Designing a minibinder against a Planktothrix restriction endonuclease subunit S

The surface that the binder covered was a largely hydrophobic patch of helices and a connecting loop, with polar and positively charged side chains along its edge. It belonged to restriction endonuclease subunit S from Planktothrix, possibly a single domain of that protein. All structures and binding effects described here were computed by a prediction model, not measured at the bench.

Target: MSIPPEIEALIEQINRELDEIEELATEGLTIANRFLVLFENNPIFLQISYFFNSVLLYVDKARRDTQNAREQLSQDISPLIISVVIQEVGEYLSTLKGEVSEAKSRTLTYRNRLENLQ

Starting binder, 76 residues: NEEEDDEGYDPLAASKALKRVKKVKKEKGDEDPYAGLTEQEKKDLKRLMKLLKELADLLAEDNPAGGEAMYDWLDN

Computed backbone of the complex, before any changes:
């Protein structure tokens, strides 16, 4: 079956934000690592590094979850249940999009604070 | 001109000043660890310490159990 346009839009939005989060987290790690060279074992920058690494792990998981949702709709689905399956996948992706947007907001906050240090 | 002076902020100079302050505090307990700093170094260090405190506050909101080590590092 072809994936409904509203589901494709959710997937595209989620993937775009995940790409942005990855860029922000990678930049944040670069900054944090510079400070860890200056202040070895500084607990502030160790926690920041832990946060950004956790974000990158979350990005990988969210990408897999998004792809799994797409693949679920690519399978042969009984006409008797297809509307229910589309609704459930749409609700799942809408929830995931909200979680990804919150992760982006938190990641941006930490990255912006780190930029003020340089 | 009432804004804080963050023009001319030198993060490298601030970091070096902080390293010196921590070394003096550790090795020479009763001495003023700031006495050897120029006025510009003190301003840069104060800015750096403010920014580090704000980061620690943000991190402690997310993980309160991890805050003690951060604040101890800032104070010592």
């Amino acid at each position: 079956m072809s994936i409904p346009p509203e589901i494709e839009a959710l997937i595209e939005q989620i993937n775009r934000e995940l790409d942005e989060i990855e860029e922000l987290a990678t930049e944040g790690l670069t900054i944090a690592n510079r400070f860890l060279v200056l202040f070895e074992n500084n607990p502030i920058f160790l926690q920041i590094s832990y946060f950004f690494n956790s974000v990158l792990l979350y990005v990988d998981k969210a990408r897999r979850d998004t792809q799994n949702a797409r693949e679920q709709l690519s399978q042969d689905i009984s006409p008797l249940i297809i509307s229910v399956v589309i609704q459930e996948v749409g609700e799942y992706l809408s929830t995931l999009k909200g979680e990804v947007s919150e992760a982006k907001s938190r990641t941006l906050t930490y990255r912006n604070r780190l930029e003020n240090l340089q | 001109n009432e804004e804080e002076d963050d023009e001319g902020y030198d993060p490298l100079a601030a970091s070096k000043a902080l390293k010196r302050v921590k070394k003096v505090k550790k090795e020479k307990g009763d001495e003023d660890p700031y006495a050897g700093l120029t006025e510009q170094e003190k301003k840069d260090l104060k800015r750096l310490m403010k920014l580090l405190k704000e980061l620690a506050d943000l991190l402690a909101e997310d993980n309160p159990a991890g805050g003690e080590a951060m604040y101890d590092w800032l104070d010592n």

At the start, the binder's second helix lay against target F39, its third ran across target I44, I48, Y110, R113 and L117, and its fourth covered target P43 and I44. Every mutation was made in the binder. Each design was built from, and compared with, the best one so far, called the reference, which began as the starting binder.

1. With D to A at position 62 and N to R at position 63, predicted binding was much weaker. Alanine lacked the carboxylate that had formed a salt bridge with target R106 and a hydrogen bond with Y110, a likely cost. Position 63 only grazed target Q47 with either side chain.

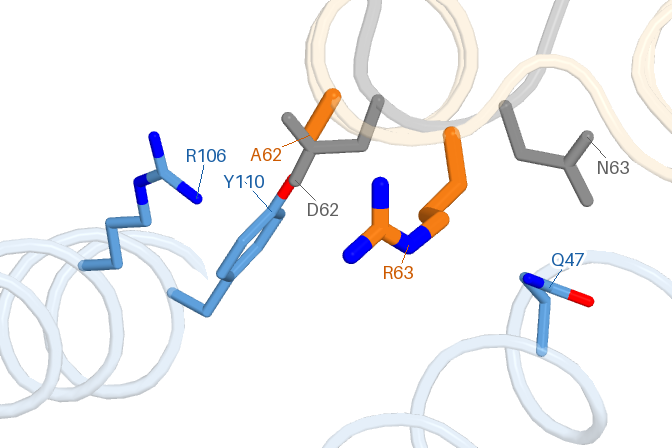
D62A and N63R near target Q47, R106 and Y110, with old side chains gray, new ones orange and target residues blue. Throughout, dashed lines are the polar contacts of just the one model drawn; only those that persist from model to model count as bonds in the text.

2. Mutating E to D at position 3 and A to P at position 69 decreased predicted affinity. Position 3 stayed clear of the target. In the fourth helix, A69 had rested on target P43, and both it and binder M70 lost that contact, perhaps because proline distorted the helix.

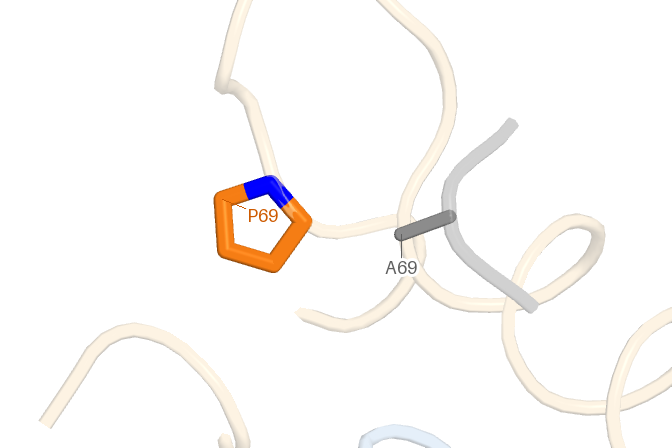
A69P, with the old binder laid onto the new pose and no target residue close enough to draw.

3. A to S at position 56 with L to T at position 59 was predicted to be very harmful. Serine still met target I44, but threonine lost leucine's contacts with I44 and I48. A new backbone hydrogen bond to target Q47 apparently did not compensate.

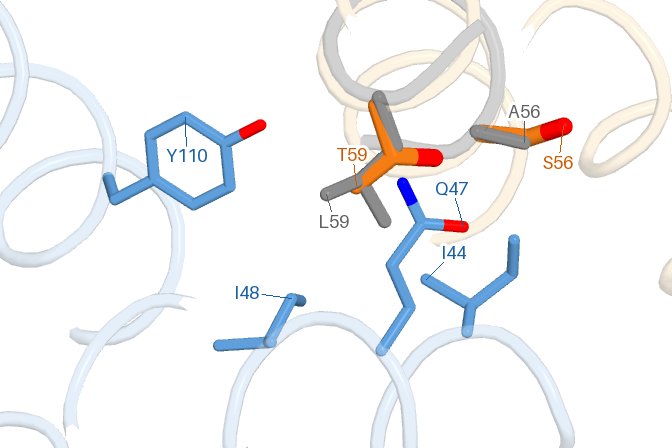
L59T and A56S beside target I44, Q47, I48 and Y110.

4. K to G at position 19 and D to S at position 62 were expected to hurt. Glycine gave up lysine's hydrogen bond to the target L38 backbone and its contact with F39. Serine lost the salt bridge to target R106 and only brushed Y110. Either loss could have mattered.

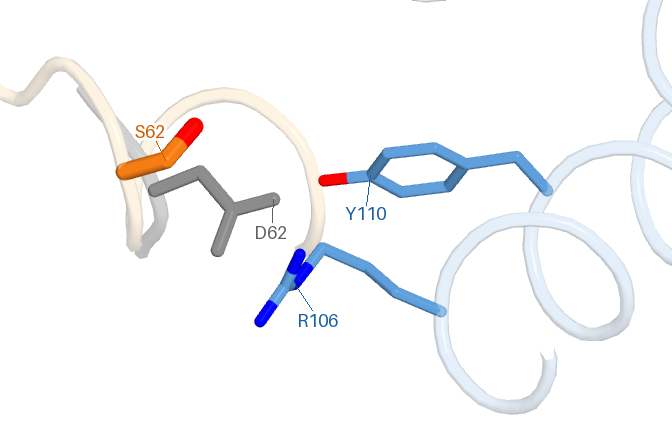
D62S beside target R106 and Y110.

5. L to A at position 45 and L to I at position 52 were predicted to boost binding. Position 45 made no lasting target contact, while the branched isoleucine kept target F45 and traded L117 for I44. Binder L48 gained target F39 and L117, and binder Y9 hydrogen-bonded to the L117 backbone, suggesting a better overall fit. Both mutations were carried into the new reference.

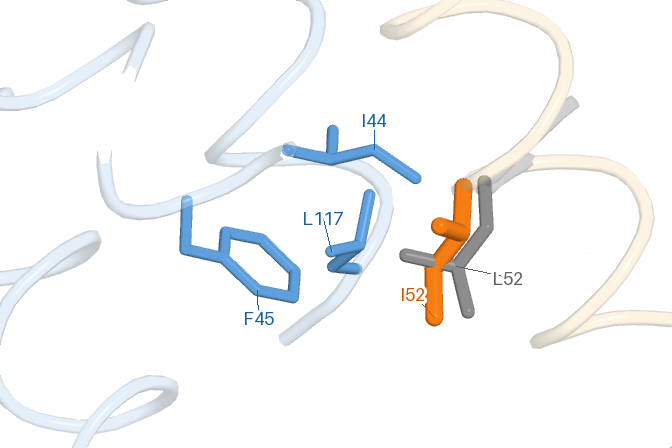
L52I among target I44, F45 and L117.

6. K to Q at position 19 with M to A at position 70 was predicted to be harmless. Glutamine preserved lysine's contacts with target L38 and F39, so the charge seemed dispensable. Alanine lost target P43 but still reached I44. The reference was retained.

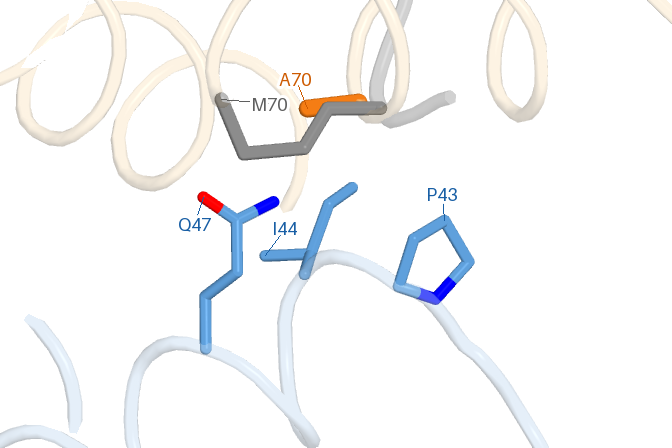
M70A near target P43, I44 and Q47.

7. Predicted binding was weaker after L to F at position 48 and L to M at position 58. Both kept their earlier partners, with phenylalanine adding target F35 and methionine adding R113. Binder L59 slipped off target I44, but the contacts did not clearly explain the decline.

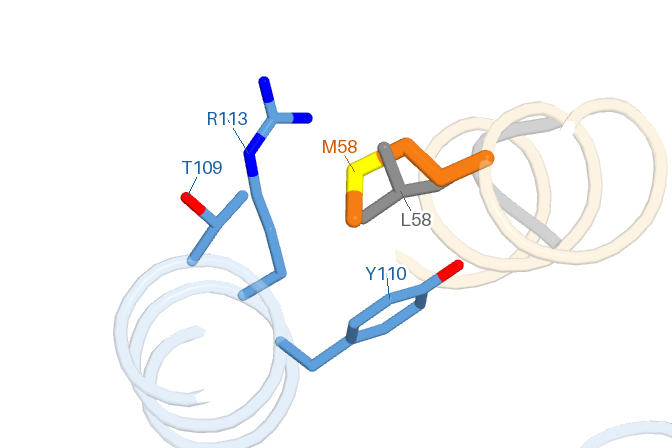
L58M against target T109, Y110 and R113.

8. I to L at position 52 and A to P at position 69 sharply decreased predicted affinity. The restored leucine held target F45 but not I44. Proline again lost target P43, and binder M70 left both P43 and I44, consistent with a displaced fourth helix.

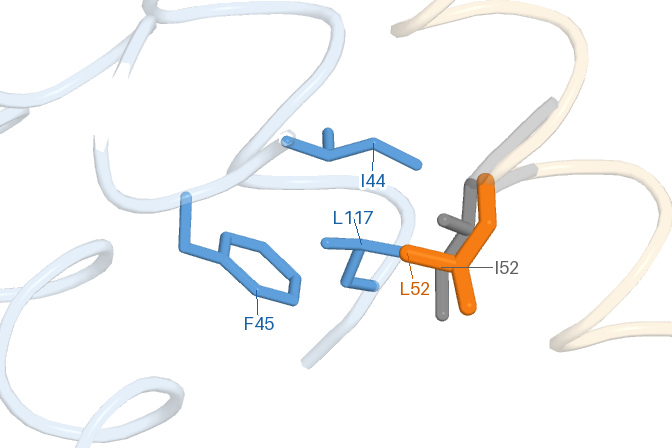
I52L near target I44, F45 and L117.

9. K to R at position 19 and L to M at position 55 left predicted affinity about the same, and the reference stood. Arginine maintained the hydrogen bond to the target L38 backbone. Methionine, similarly hydrophobic, matched leucine's contacts with target I48, R113, L114 and L117.

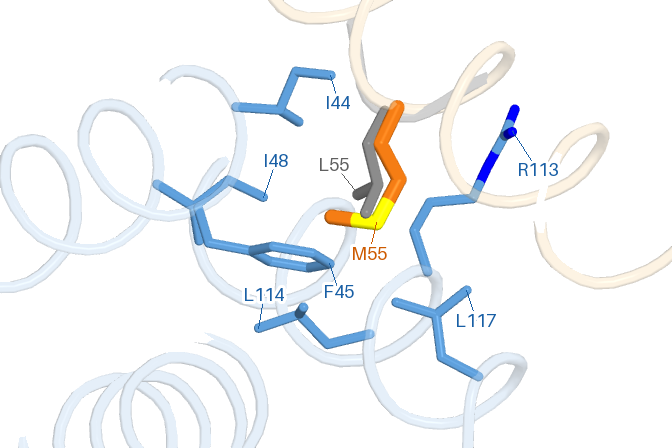
L55M among target I44, F45, I48, R113, L114 and L117.

10. L to M at position 59 with L to Q at position 74 was predicted to diminish binding greatly. Methionine kept all of leucine's partners, whereas polar glutamine left target I44. Position 74 was thus the likelier cause, although binder K19 and L48 also lost target F39.

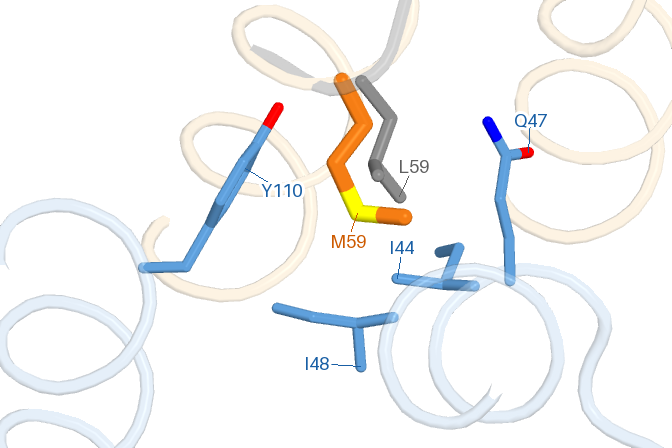
L59M against target I44, Q47, I48 and Y110.

11. S to V at position 15 and L to D at position 74 were expected to hurt badly. Valine kept target F39 and added L38. Aspartate, poorly suited to a hydrophobic surface, lost target I44, as did binder I52.

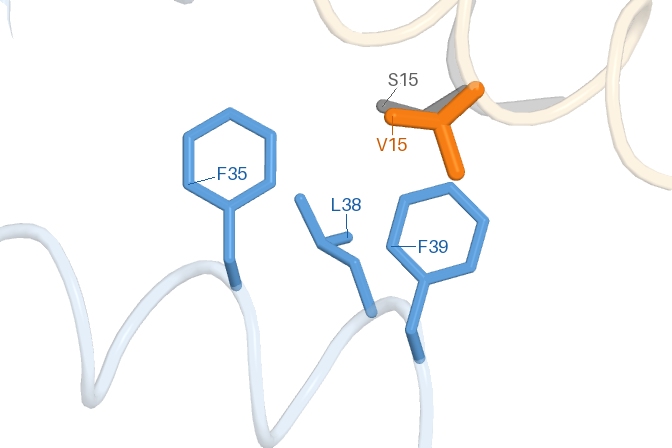
S15V near target F35, L38 and F39.

12. With L to N at position 51 and E to P at position 54, predicted binding was essentially unchanged. Asparagine replaced contacts with target N116 and L117 with a hydrogen bond to the N116 backbone. Proline lay against target R113 in place of a salt bridge, which therefore appeared optional. Neither mutation was kept.

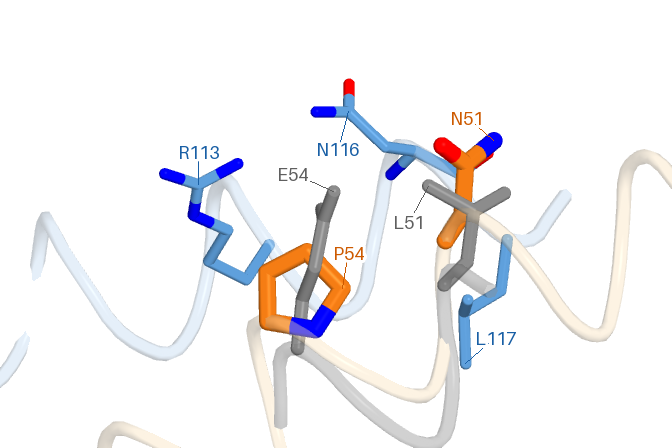
L51N and E54P beside target R113, N116 and L117.

13. K to R at position 53 and L to K at position 59 made predicted binding far weaker. The binder could not be placed reliably, so its new contacts were unknown. K53 had not engaged the target, whereas L59 had sat among target I44, Q47, I48 and Y110, where burying a charge would probably be costly.

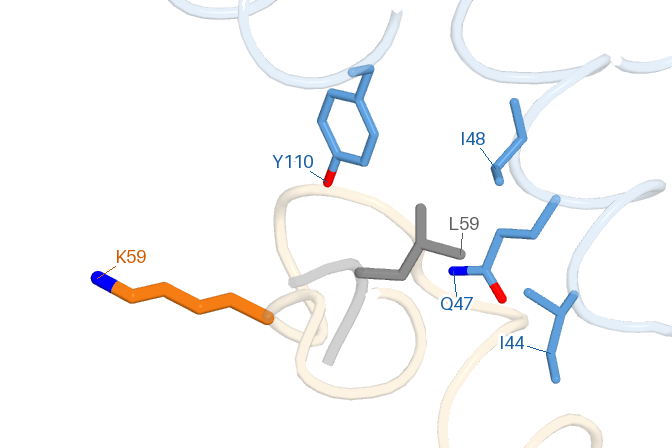
L59K, laid onto the earlier design's pose, with target I44, Q47, I48 and Y110.

14. Predicted affinity decreased steeply with L to W at position 48 and M to V at position 70. Tryptophan added target F35, F45 and a hydrogen bond to the L117 backbone, but its bulk may have displaced binder Y9, L18 and L51, which all lost contacts. Valine lost target P43, as the tolerated alanine had in design 6.

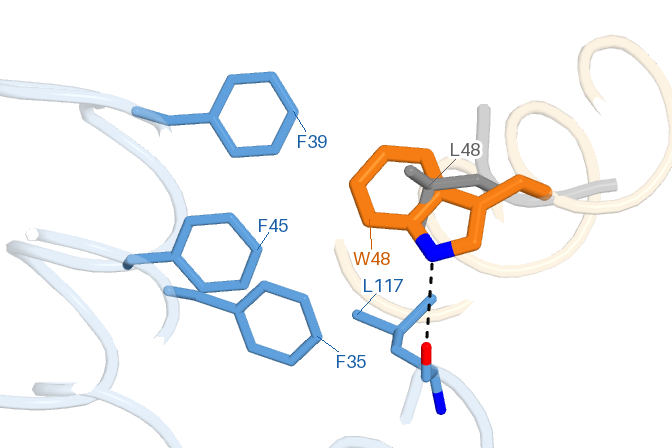
L48W among target F35, F39, F45 and L117.

15. I to Y at position 52 and W to L at position 73 were predicted to be strongly harmful. Tyrosine kept target I44 and F45 and hydrogen-bonded to N42. Leucine retained only F39 from the target surface of F39, N42 and P43 that tryptophan had spanned. Crowding at one position or lost coverage at the other could have been responsible.

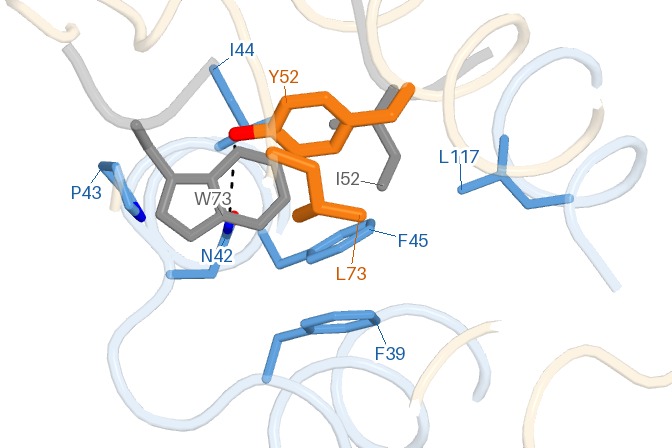
I52Y and W73L near target F39, N42, P43, I44, F45 and L117.

16. A to E at position 56 with L to H at position 58 gave much weaker predicted binding. Glutamate put a charge against hydrophobic target I44. Histidine lost both the side-chain contact and the backbone hydrogen bond to target Y110. Both changes plausibly contributed.

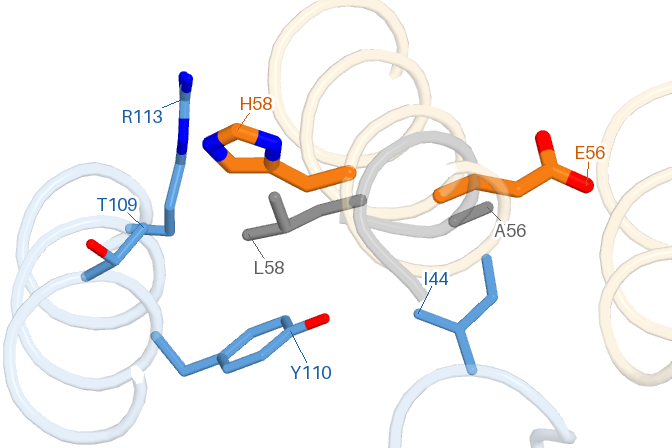
L58H and A56E near target I44, T109, Y110 and R113.

17. P to G at position 11 and E to P at position 39 were expected to help. Proline 11 had rested on target Q118, while glycine only skimmed L117 and Q118. Binder position 39 stayed off the interface. The contacts did not explain the gain, which may have reflected backbone shape. This design became the reference.

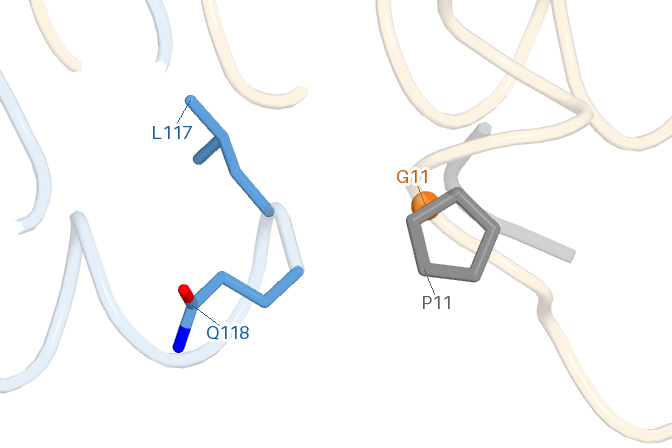
P11G beside target L117 and Q118.

18. L to Y at position 18 and L to Q at position 51 were predicted to diminish binding. Tyrosine nearly lost leucine's contact with target F39, and binder L48 left F39 too. Glutamine kept target L117 but not N116. Since design 12 had tolerated a polar residue at 51, the loss around F39 seemed the likelier cause.

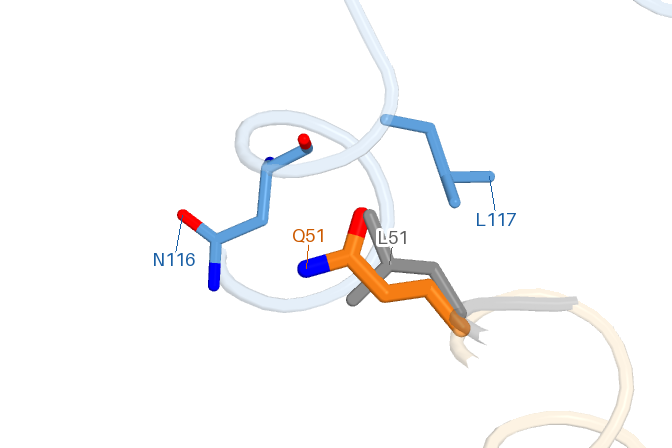
L51Q beside target N116 and L117.

19. K to N at position 19 and E to A at position 61 had no appreciable effect on predicted affinity and were not adopted. Asparagine preserved the hydrogen bond to the target L38 backbone and the contact with F39. Position 61 had no lasting target partner before or after.

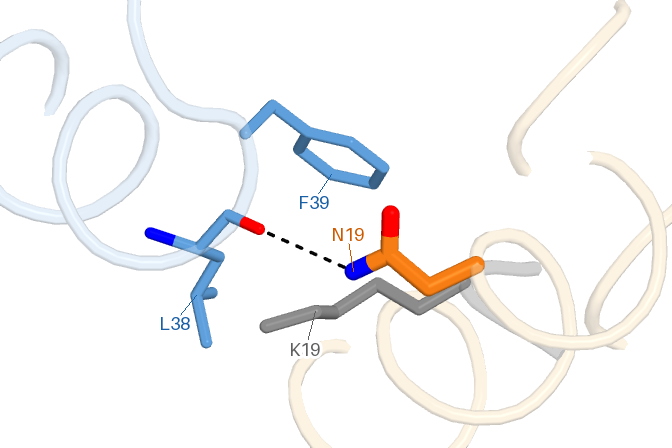
K19N beside target L38 and F39.

Design 17 was the best overall, with stronger predicted binding than the start and a confidently modelled interface. It carried P to G at position 11, E to P at 39, L to A at 45 and L to I at 52.

Final binder: NEEEDDEGYDGLAASKALKRVKKVKKEKGDEDPYAGLTPQEKKDAKRLMKLIKELADLLAEDNPAGGEAMYDWLDN

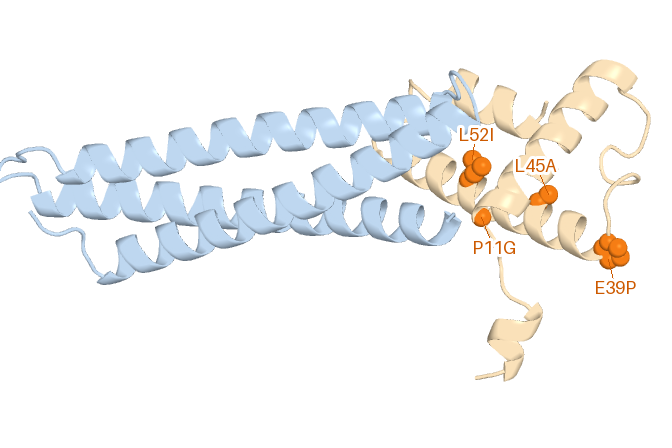
The final complex, with the target pale blue, the binder pale orange and side chains that differ from the start as orange spheres.

Because mutations came in pairs, preferences at single positions remained inferences. The predictions favored a hydrophobic core of moderately sized side chains: binder L48 on target F39 and L117, I52 on I44 and F45, leucine or methionine at 55 against I48 and L117, and L58 and L59 against Y110. They also favored a small A56 and a hydrophobic L74 on target I44, A69 on P43, and L18 and the broad W73 on F39.

At the edge, the predictions favored aspartate at binder position 62, hydrogen-bonded to target Y110, and a side chain at 19 able to donate a hydrogen bond to the target L38 backbone (K, Q, R or N). Binder positions 51, 54 and 70 were more forgiving. The predictions disfavored designs with polar or charged residues at 56, 58, 59 or 74, aromatic rings at 18, 48 or 52, or proline at 69, even when those designs made new contacts.